# Shaping a nanobody against ribosomal RNA large subunit methyltransferase H

A tryptophan on a helix is the landmark of this site on ribosomal RNA large subunit methyltransferase H, from a Gammaproteobacteria bacterium. The surface around it mixes aromatic, aliphatic and charged side chains. The binder is a nanobody (VHH), and every structure and outcome described here comes from computation, with nothing measured.

Target sequence: MRLEVISISNKLTKWEDETLRFYLKQISSFANITIQNIKPAQGRNLSIREVQTNEEKNISKRIKPDSLIISFDRKGKQLDSLQFADLTQKFLSSGRSCSLIIGGSYGLSESFLAKSDHVISFSALTFPHKLFKILLIEQLYRSITIIQNKSYHK

Starting nanobody: QVQLQESGGGLVQAGGSLRLSCAASGTGFTIILMGWYRQAPGKERELVAGITIFGSPFYADSVKGRFTISRDNAKNTVYLQMNSLKPEDTAVYYCAVLAVSDSNPSESYDYWGQGTQVTVSS

Here is the predicted structure of the unmutated complex.
Amino acid sequence: MRLEVISISNKLTKWEDETLRFYLKQISSFANITIQNIKPAQGRNLSIREVQTNEEKNISKRIKPDSLIISFDRKGKQLDSLQFADLTQKFLSSGRSCSLIIGGSYGLSESFLAKSDHVISFSALTFPHKLFKILLIEQLYRSITIIQNKSYHK
Amino acid sequence: QVQLQESGGGLVQAGGSLRLSCAASGTGFTIILMGWYRQAPGKERELVAGITIFGSPFYADSVKGRFTISRDNAKNTVYLQMNSLKPEDTAVYYCAVLAVSDSNPSESYDYWGQGTQVTVSS
């Protein structure tokens, strides 16, 4: 089972990188997970649509064939931790690779979201997109913890 | 710019306890992660514990079950309760924070404290 996080973000700080590595180490015995960072689109007079198009082109190059596409965007369905753990369990049991997509500062276009298998939001509150990668990895870890402790809610 | 003020280090016997604290000050930033690194003589600095702005803690394997991290977001202060201390825990402990600029939220920065000595004698 392979999870591939594809994120539009600038270079990680030392602490961002170490935090992600700690969570990835905790997850590694349960799932094969990797993170790819893609630079944000650059240019002074790019429209929002041009930024999204450039970033989505680079994201699409990294998505493996037959992958489930899970996009994280404020327009997505809000899930709590238990709901996200249930969904994560479905992904892990499907036998397919799974691409977890985090867009840049302007988010993902409607056309990209429409071709995603799931579109998810963790919160109605706006957070810096750079923080969102840590949020996602933390939620994946929580999901695995919930899955391992099935009696948690019985 | 974020400034860090650490306290709580010192000398303690094995099996004892210490509580470290670190207050972060400054304007124009949101503190996303707070935590502690340590460095023993002749060794690389290593992560001990961290806690996200959402209150989710994480720990190095060597301190799990003995150390507890917490934060007070209103005071931008992080605490490390260290119980069942061992001589192997002897190190300089550094407060560390990850901050995001309010004016440029695409940029983040690590900030480090001066370090506080923790010495655990047998």

Residues are numbered sequentially along each chain, without an antibody numbering scheme. Each mutant is made from, and compared with, the best design so far, called the incumbent.

## 1. Leu33Glu and Phe58Asp

With Leu33Glu in CDR1 and Phe58Asp in CDR2, the modelled interface deteriorates sharply. In the starting design, Leu33 rests against the target's Trp15 and Thr19, and Phe58 against its Thr19 and Tyr23. The mutant cannot be placed reliably on the target. Burying carboxylates on this largely nonpolar surface is probably costly, though neither mutation can be blamed individually.

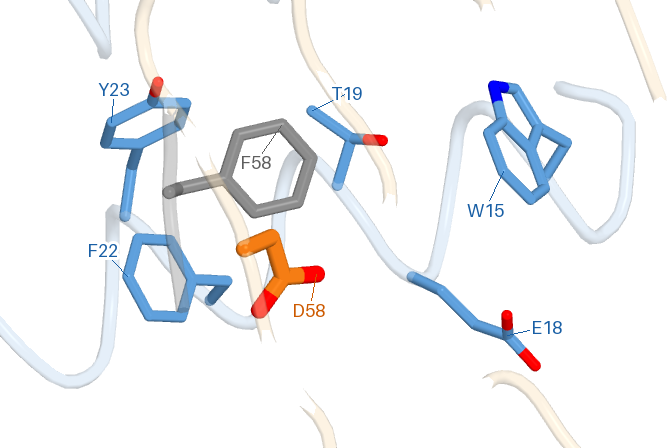
Phe58Asp, with the old side chain in gray, the new one in orange, and target residues including Thr19, Phe22 and Tyr23 in blue. Throughout, dashed lines are the polar contacts of just the one model drawn; the description keeps to bonds found in a majority of the models.

## 2. Ile32Leu

Ile32Leu, in CDR1, leaves predicted binding essentially unchanged. Both isomers lie against the target's Leu131, suggesting that this hydrophobic contact tolerates a shift in branching. The incumbent keeps Ile32.

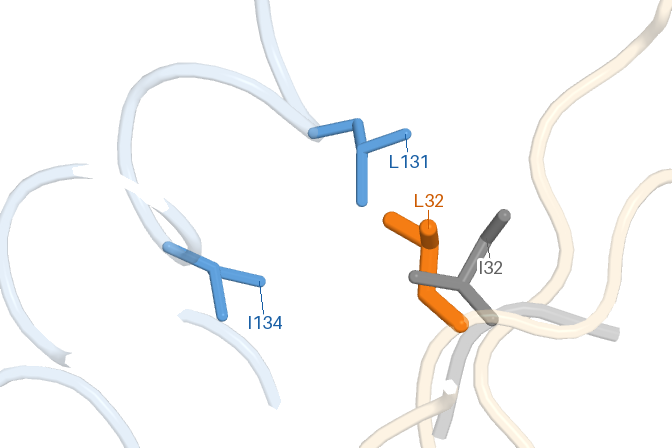
Ile32Leu beside the target's Leu131 and Ile134.

## 3. Leu33Trp and Ser56Trp

Combining Leu33Trp with Ser56Trp is predicted to impair binding severely. Leu33 normally meets the target's Trp15 and Thr19, while Ser56 in CDR2 hydrogen-bonds to its Glu138. No dependable arrangement emerges for the mutant, perhaps because one or both indole rings are too large to fit.

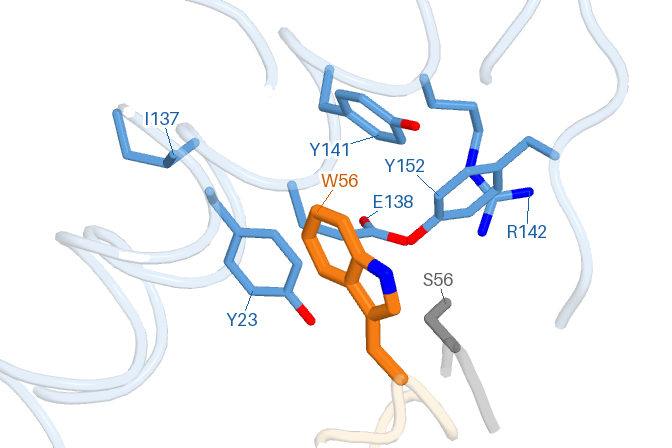
Ser56Trp with the target's Tyr23, Glu138, Tyr141 and Arg142.

## 4. Thr52Arg and Val97Ile

After Thr52Arg in CDR2 and Val97Ile in CDR3, predicted binding is greatly reduced. Thr52 only grazes the target's Tyr23 and Glu138, as Val97 does its Trp15. Both replacements add bulk, but the mutant's position is uncertain, and such faint contacts do not explain the loss.

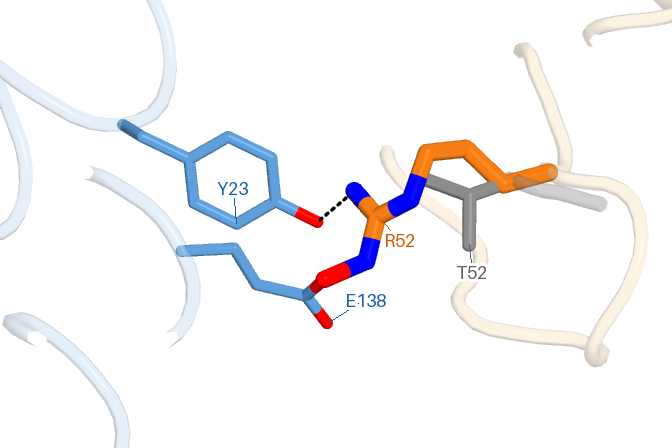
Thr52Arg near the target's Tyr23 and Glu138.

## 5. Ser56Arg

Ser56Arg makes the modelled interaction weaker. Serine hydrogen-bonds to the target's Glu138, and arginine could in principle form a salt bridge there, yet the mutant finds no convincing placement. Its length, or repulsion from the target's Arg142, may be the obstacle. The starting design remains the incumbent.

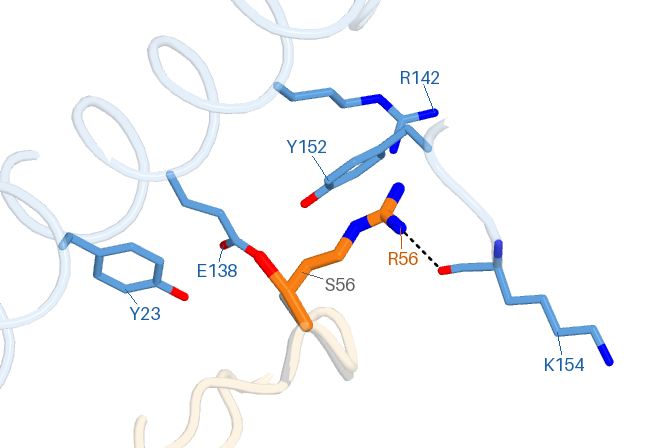
Ser56Arg among the target's Tyr23, Glu138 and Arg142.

## 6. Leu98Ala

Leu98Ala, in CDR3, is predicted to improve binding. Leucine touches the target's Thr13, Trp15 and Glu16, whereas alanine reaches only Trp15. Elsewhere, however, the binder's Leu33 now meets target Glu16, and target Glu138 gains a hydrogen bond from the binder's Thr52 and contact with its Phe54. Trimming a side chain may let the rest of the nanobody settle closer. This mutant becomes the incumbent.

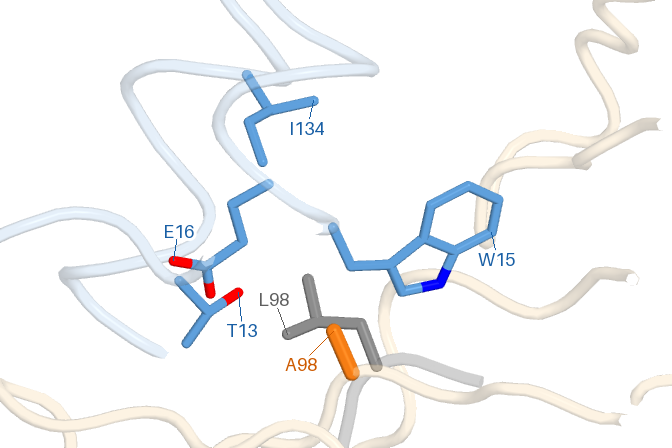
Leu98Ala with the target's Thr13, Trp15 and Glu16.

## 7. Thr52Asp

With Thr52Asp, predicted binding is reduced. The threonine's hydrogen bond to target Glu138 gives way to a close approach of negative charges, and the binder's Phe54 loses contact with the same glutamate. Repulsion is the likely cause, and Thr52 stays.

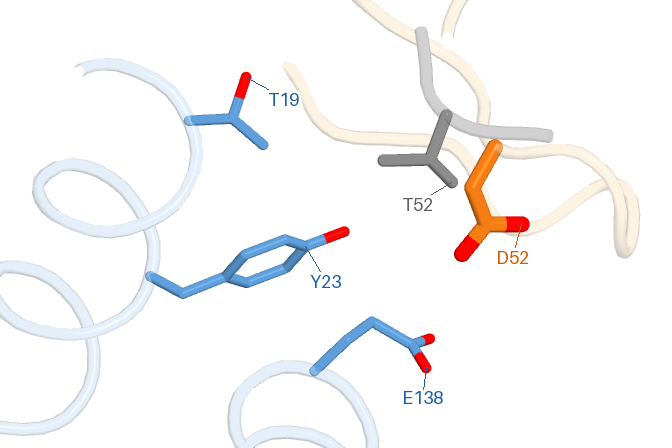
Thr52Asp alongside the target's Thr19, Tyr23 and Glu138.

## 8. Leu33Met

Leu33Met leaves the modelled interaction about as strong as before. Methionine, also hydrophobic and similar in size, keeps leucine's contacts with the target's Trp15, Glu16 and Thr19. The binder's Pro105 and Glu107 slip away from target Pro128 and Asn10, respectively, at little apparent cost. Leu33 is retained.

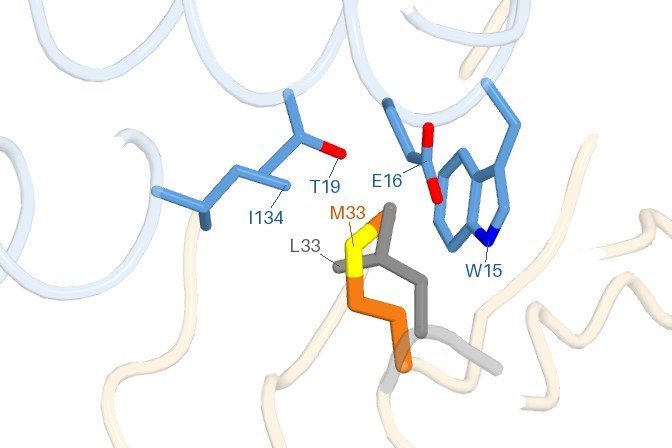
Leu33Met among the target's Trp15, Glu16, Thr19 and Ile134.

## 9. Leu33Thr and Gly35Phe

When CDR1 receives Leu33Thr and Gly35Phe, the modelled interface deteriorates badly. Leu33 sits against the target's Trp15, Glu16 and Thr19, while Gly35 just brushes that tryptophan. The mutant has no trustworthy placement. Threonine may cover too little surface, or the phenyl ring may find no room, but these effects cannot be separated.

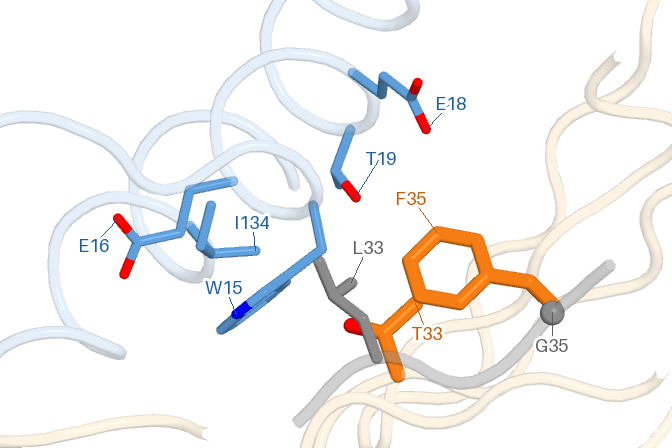
Leu33Thr and Gly35Phe with the target's Trp15, Glu16, Glu18 and Thr19.

## 10. Thr52Tyr and Val100Tyr

Together, Thr52Tyr and Val100Tyr make the modelled interaction much weaker. Thr52 hydrogen-bonds to target Glu138, and Val100 in CDR3 leans on target Pro128. With both tyrosines present, the complex is too uncertain to interpret, although crowding at either position is plausible. The incumbent still carries only Leu98Ala.

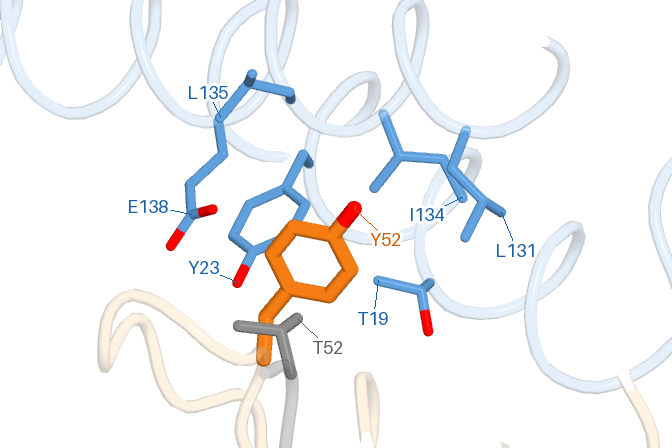
Thr52Tyr amid the target's Tyr23, Leu135 and Glu138.

## 11. Pro105Glu

With Pro105Glu in CDR3, predicted binding is improved. Proline rests on target Pro128, whereas glutamate merely skims the target loop from Thr126 to Lys130. The contacts do not account for the gain, though removing proline's ring might free the backbone to adjust. The mutation is carried forward.

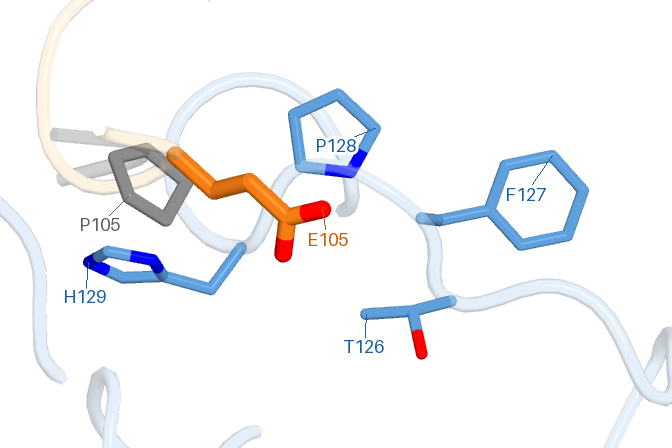
Pro105Glu beside the target's Thr126, Phe127, Pro128 and His129.

## 12. Asp110Tyr

Asp110Tyr, in CDR3, is predicted to impair binding. Aspartate touches the target's Thr13 and Trp15 and hydrogen-bonds to the former, but lies near the like charge of target Glu16. Tyrosine touches all three and hydrogen-bonds to the glutamate instead.

The binder also gains a hydrogen bond from Tyr37 to target Trp15 and contact between Ile53 and target Phe127, while its Leu33 parts from target Glu16. The lost interactions may matter more than the new ones, so relieving an apparent repulsion need not help. Asp110 stays.

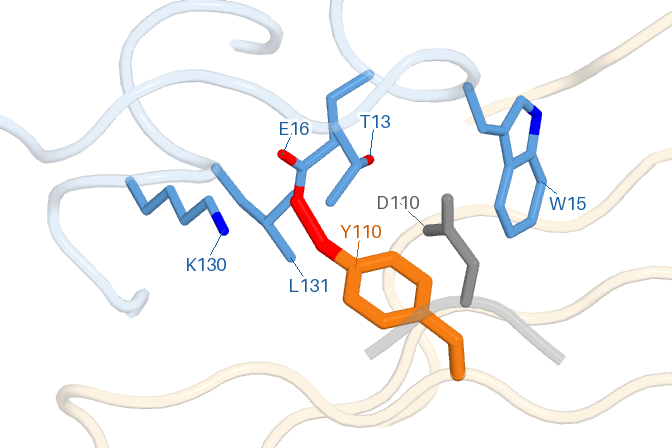
Asp110Tyr with the target's Thr13, Trp15 and Glu16.

## 13. Phe54Leu and Ser56Thr

When CDR2 receives Phe54Leu and Ser56Thr, the modelled interface improves. In the incumbent, Phe54 touches the target's Phe127, Leu135, Glu138 and Gln139. Leucine exchanges the Phe127 and Gln139 contacts for target Leu125 and preserves a backbone hydrogen bond to target Arg142.

Threonine retains serine's hydrogen bonds to the target's Tyr23, Glu138 and Arg142 and, with an extra methyl group, now nestles against its Tyr23 and Tyr141. The binder's Gly55 adds a backbone hydrogen bond to target Glu138, and its Glu105 forms a salt bridge with target Arg74. Either mutation could drive the gain, and both enter the incumbent.

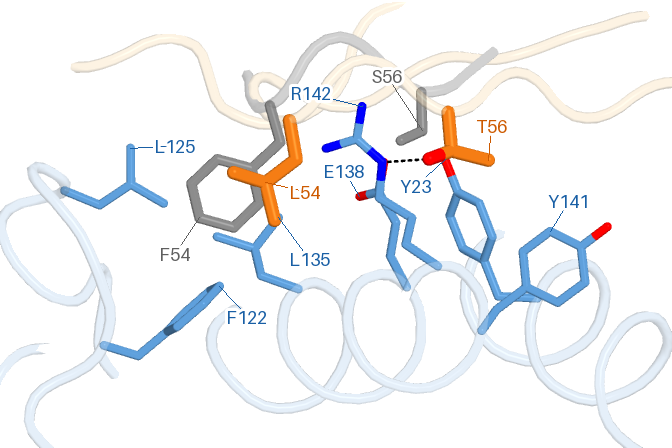
Phe54Leu and Ser56Thr among the target's Tyr23, Leu125, Leu135, Glu138, Tyr141 and Arg142.

## 14. Thr56Tyr

After Thr56Tyr, predicted binding is sharply reduced. Tyrosine still touches the target's Glu138 and Arg142, but the hydrogen bonds to them and to target Tyr23 disappear. The binder's Ile32 and Thr52 both lose target Leu135, and Thr52 also loses target Tyr23. As the arginine and tryptophan mutants suggest too, position 56 seems to have little room. Thr56 is kept.

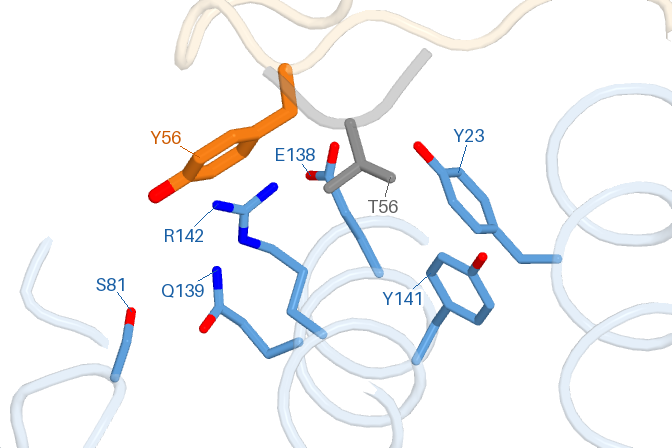
Thr56Tyr near the target's Tyr23, Glu138, Tyr141 and Arg142.

## 15. Leu33Trp

On its own, Leu33Trp is predicted to impair binding greatly. Leucine now sits among the target's Trp15, Glu16, Thr19 and Ile134, whereas tryptophan keeps the Trp15 contact and hydrogen-bonds to Thr19.

Target Trp15 loses the binder's framework residues Tyr37 and Leu47 and instead engages its Ile32 and Ser108. The binder's Ile32 also leaves target Leu135, while its Val100 reaches target Lys130. This reshuffling suggests that the large ring displaces the nanobody. The incumbent stands.

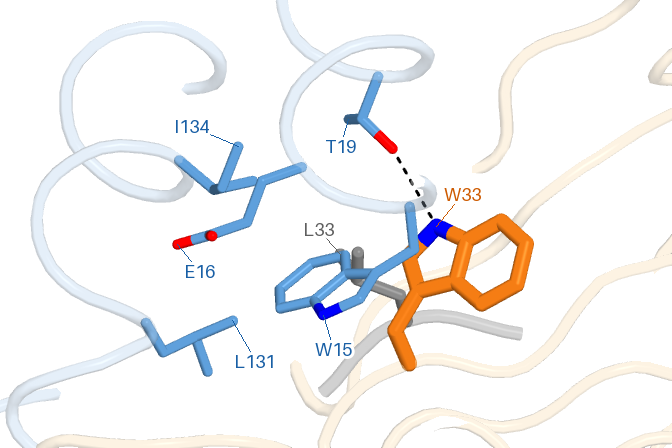
Leu33Trp with the target's Trp15, Glu16, Thr19 and Ile134.

## 16. Ser106Asp

Ser106Asp, in CDR3, makes the modelled interaction stronger. Serine hardly engages the target, while aspartate hydrogen-bonds to target Ser105 and, through its backbone, to target Asn10, plausibly anchoring the loop.

The binder's Ile32 trades target Pro128 for Phe127, and its Leu54 and Val100 gain target Ala124 and Lys130, respectively. Although the salt bridge to target Arg74 is lost, this mutant becomes the incumbent.

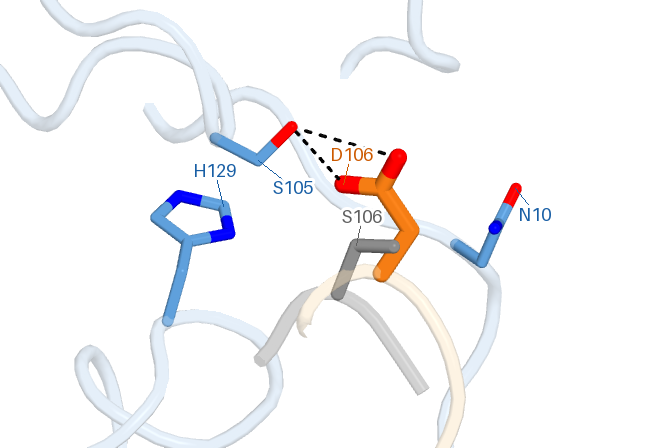
Ser106Asp beside the target's Asn10, Ser105 and His129.

## What this target wants from a binder

The best design carries Phe54Leu, Ser56Thr, Leu98Ala, Pro105Glu and Ser106Asp. Its predicted binding is greatly improved over the start, and its interface is modelled with confidence.

Final nanobody: QVQLQESGGGLVQAGGSLRLSCAASGTGFTIILMGWYRQAPGKERELVAGITILGTPFYADSVKGRFTISRDNAKNTVYLQMNSLKPEDTAVYYCAVAAVSDSNEDESYDYWGQGTQVTVSS

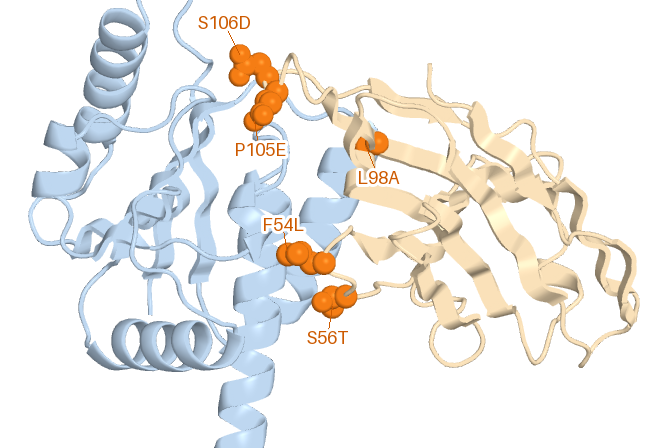
The whole final complex, with the target in pale blue, the binder in pale orange, and side chains that differ from the start as orange spheres.

The predictions favor a close hydrophobic fit around the target's Trp15, supplied by the binder's Leu33, Tyr37, Leu47, Ala96, Ala98 and Trp112. Position 33 suits a medium-sized side chain such as leucine or methionine, and position 98 prefers alanine to leucine. The binder's Phe58 covers the target's Thr19, Phe22 and Tyr23, while isoleucine or leucine at position 32 meets target Leu131.

Around the target's Glu138, the models favor small hydroxyl-bearing side chains in CDR2, with threonines at 52 and 56 accompanied by leucine at 54. In CDR3, they favor glutamate over proline at 105, and hydrogen-bonding aspartates at 106 and 110.

The predictions argue against tryptophan at binder position 33, long or aromatic side chains at 56, a negative charge at 52 and tyrosine at 110. Acidic residues at 33 and 58, and added bulk at 35, 52, 97 or 100, are also suspect, although that evidence comes only from paired mutations.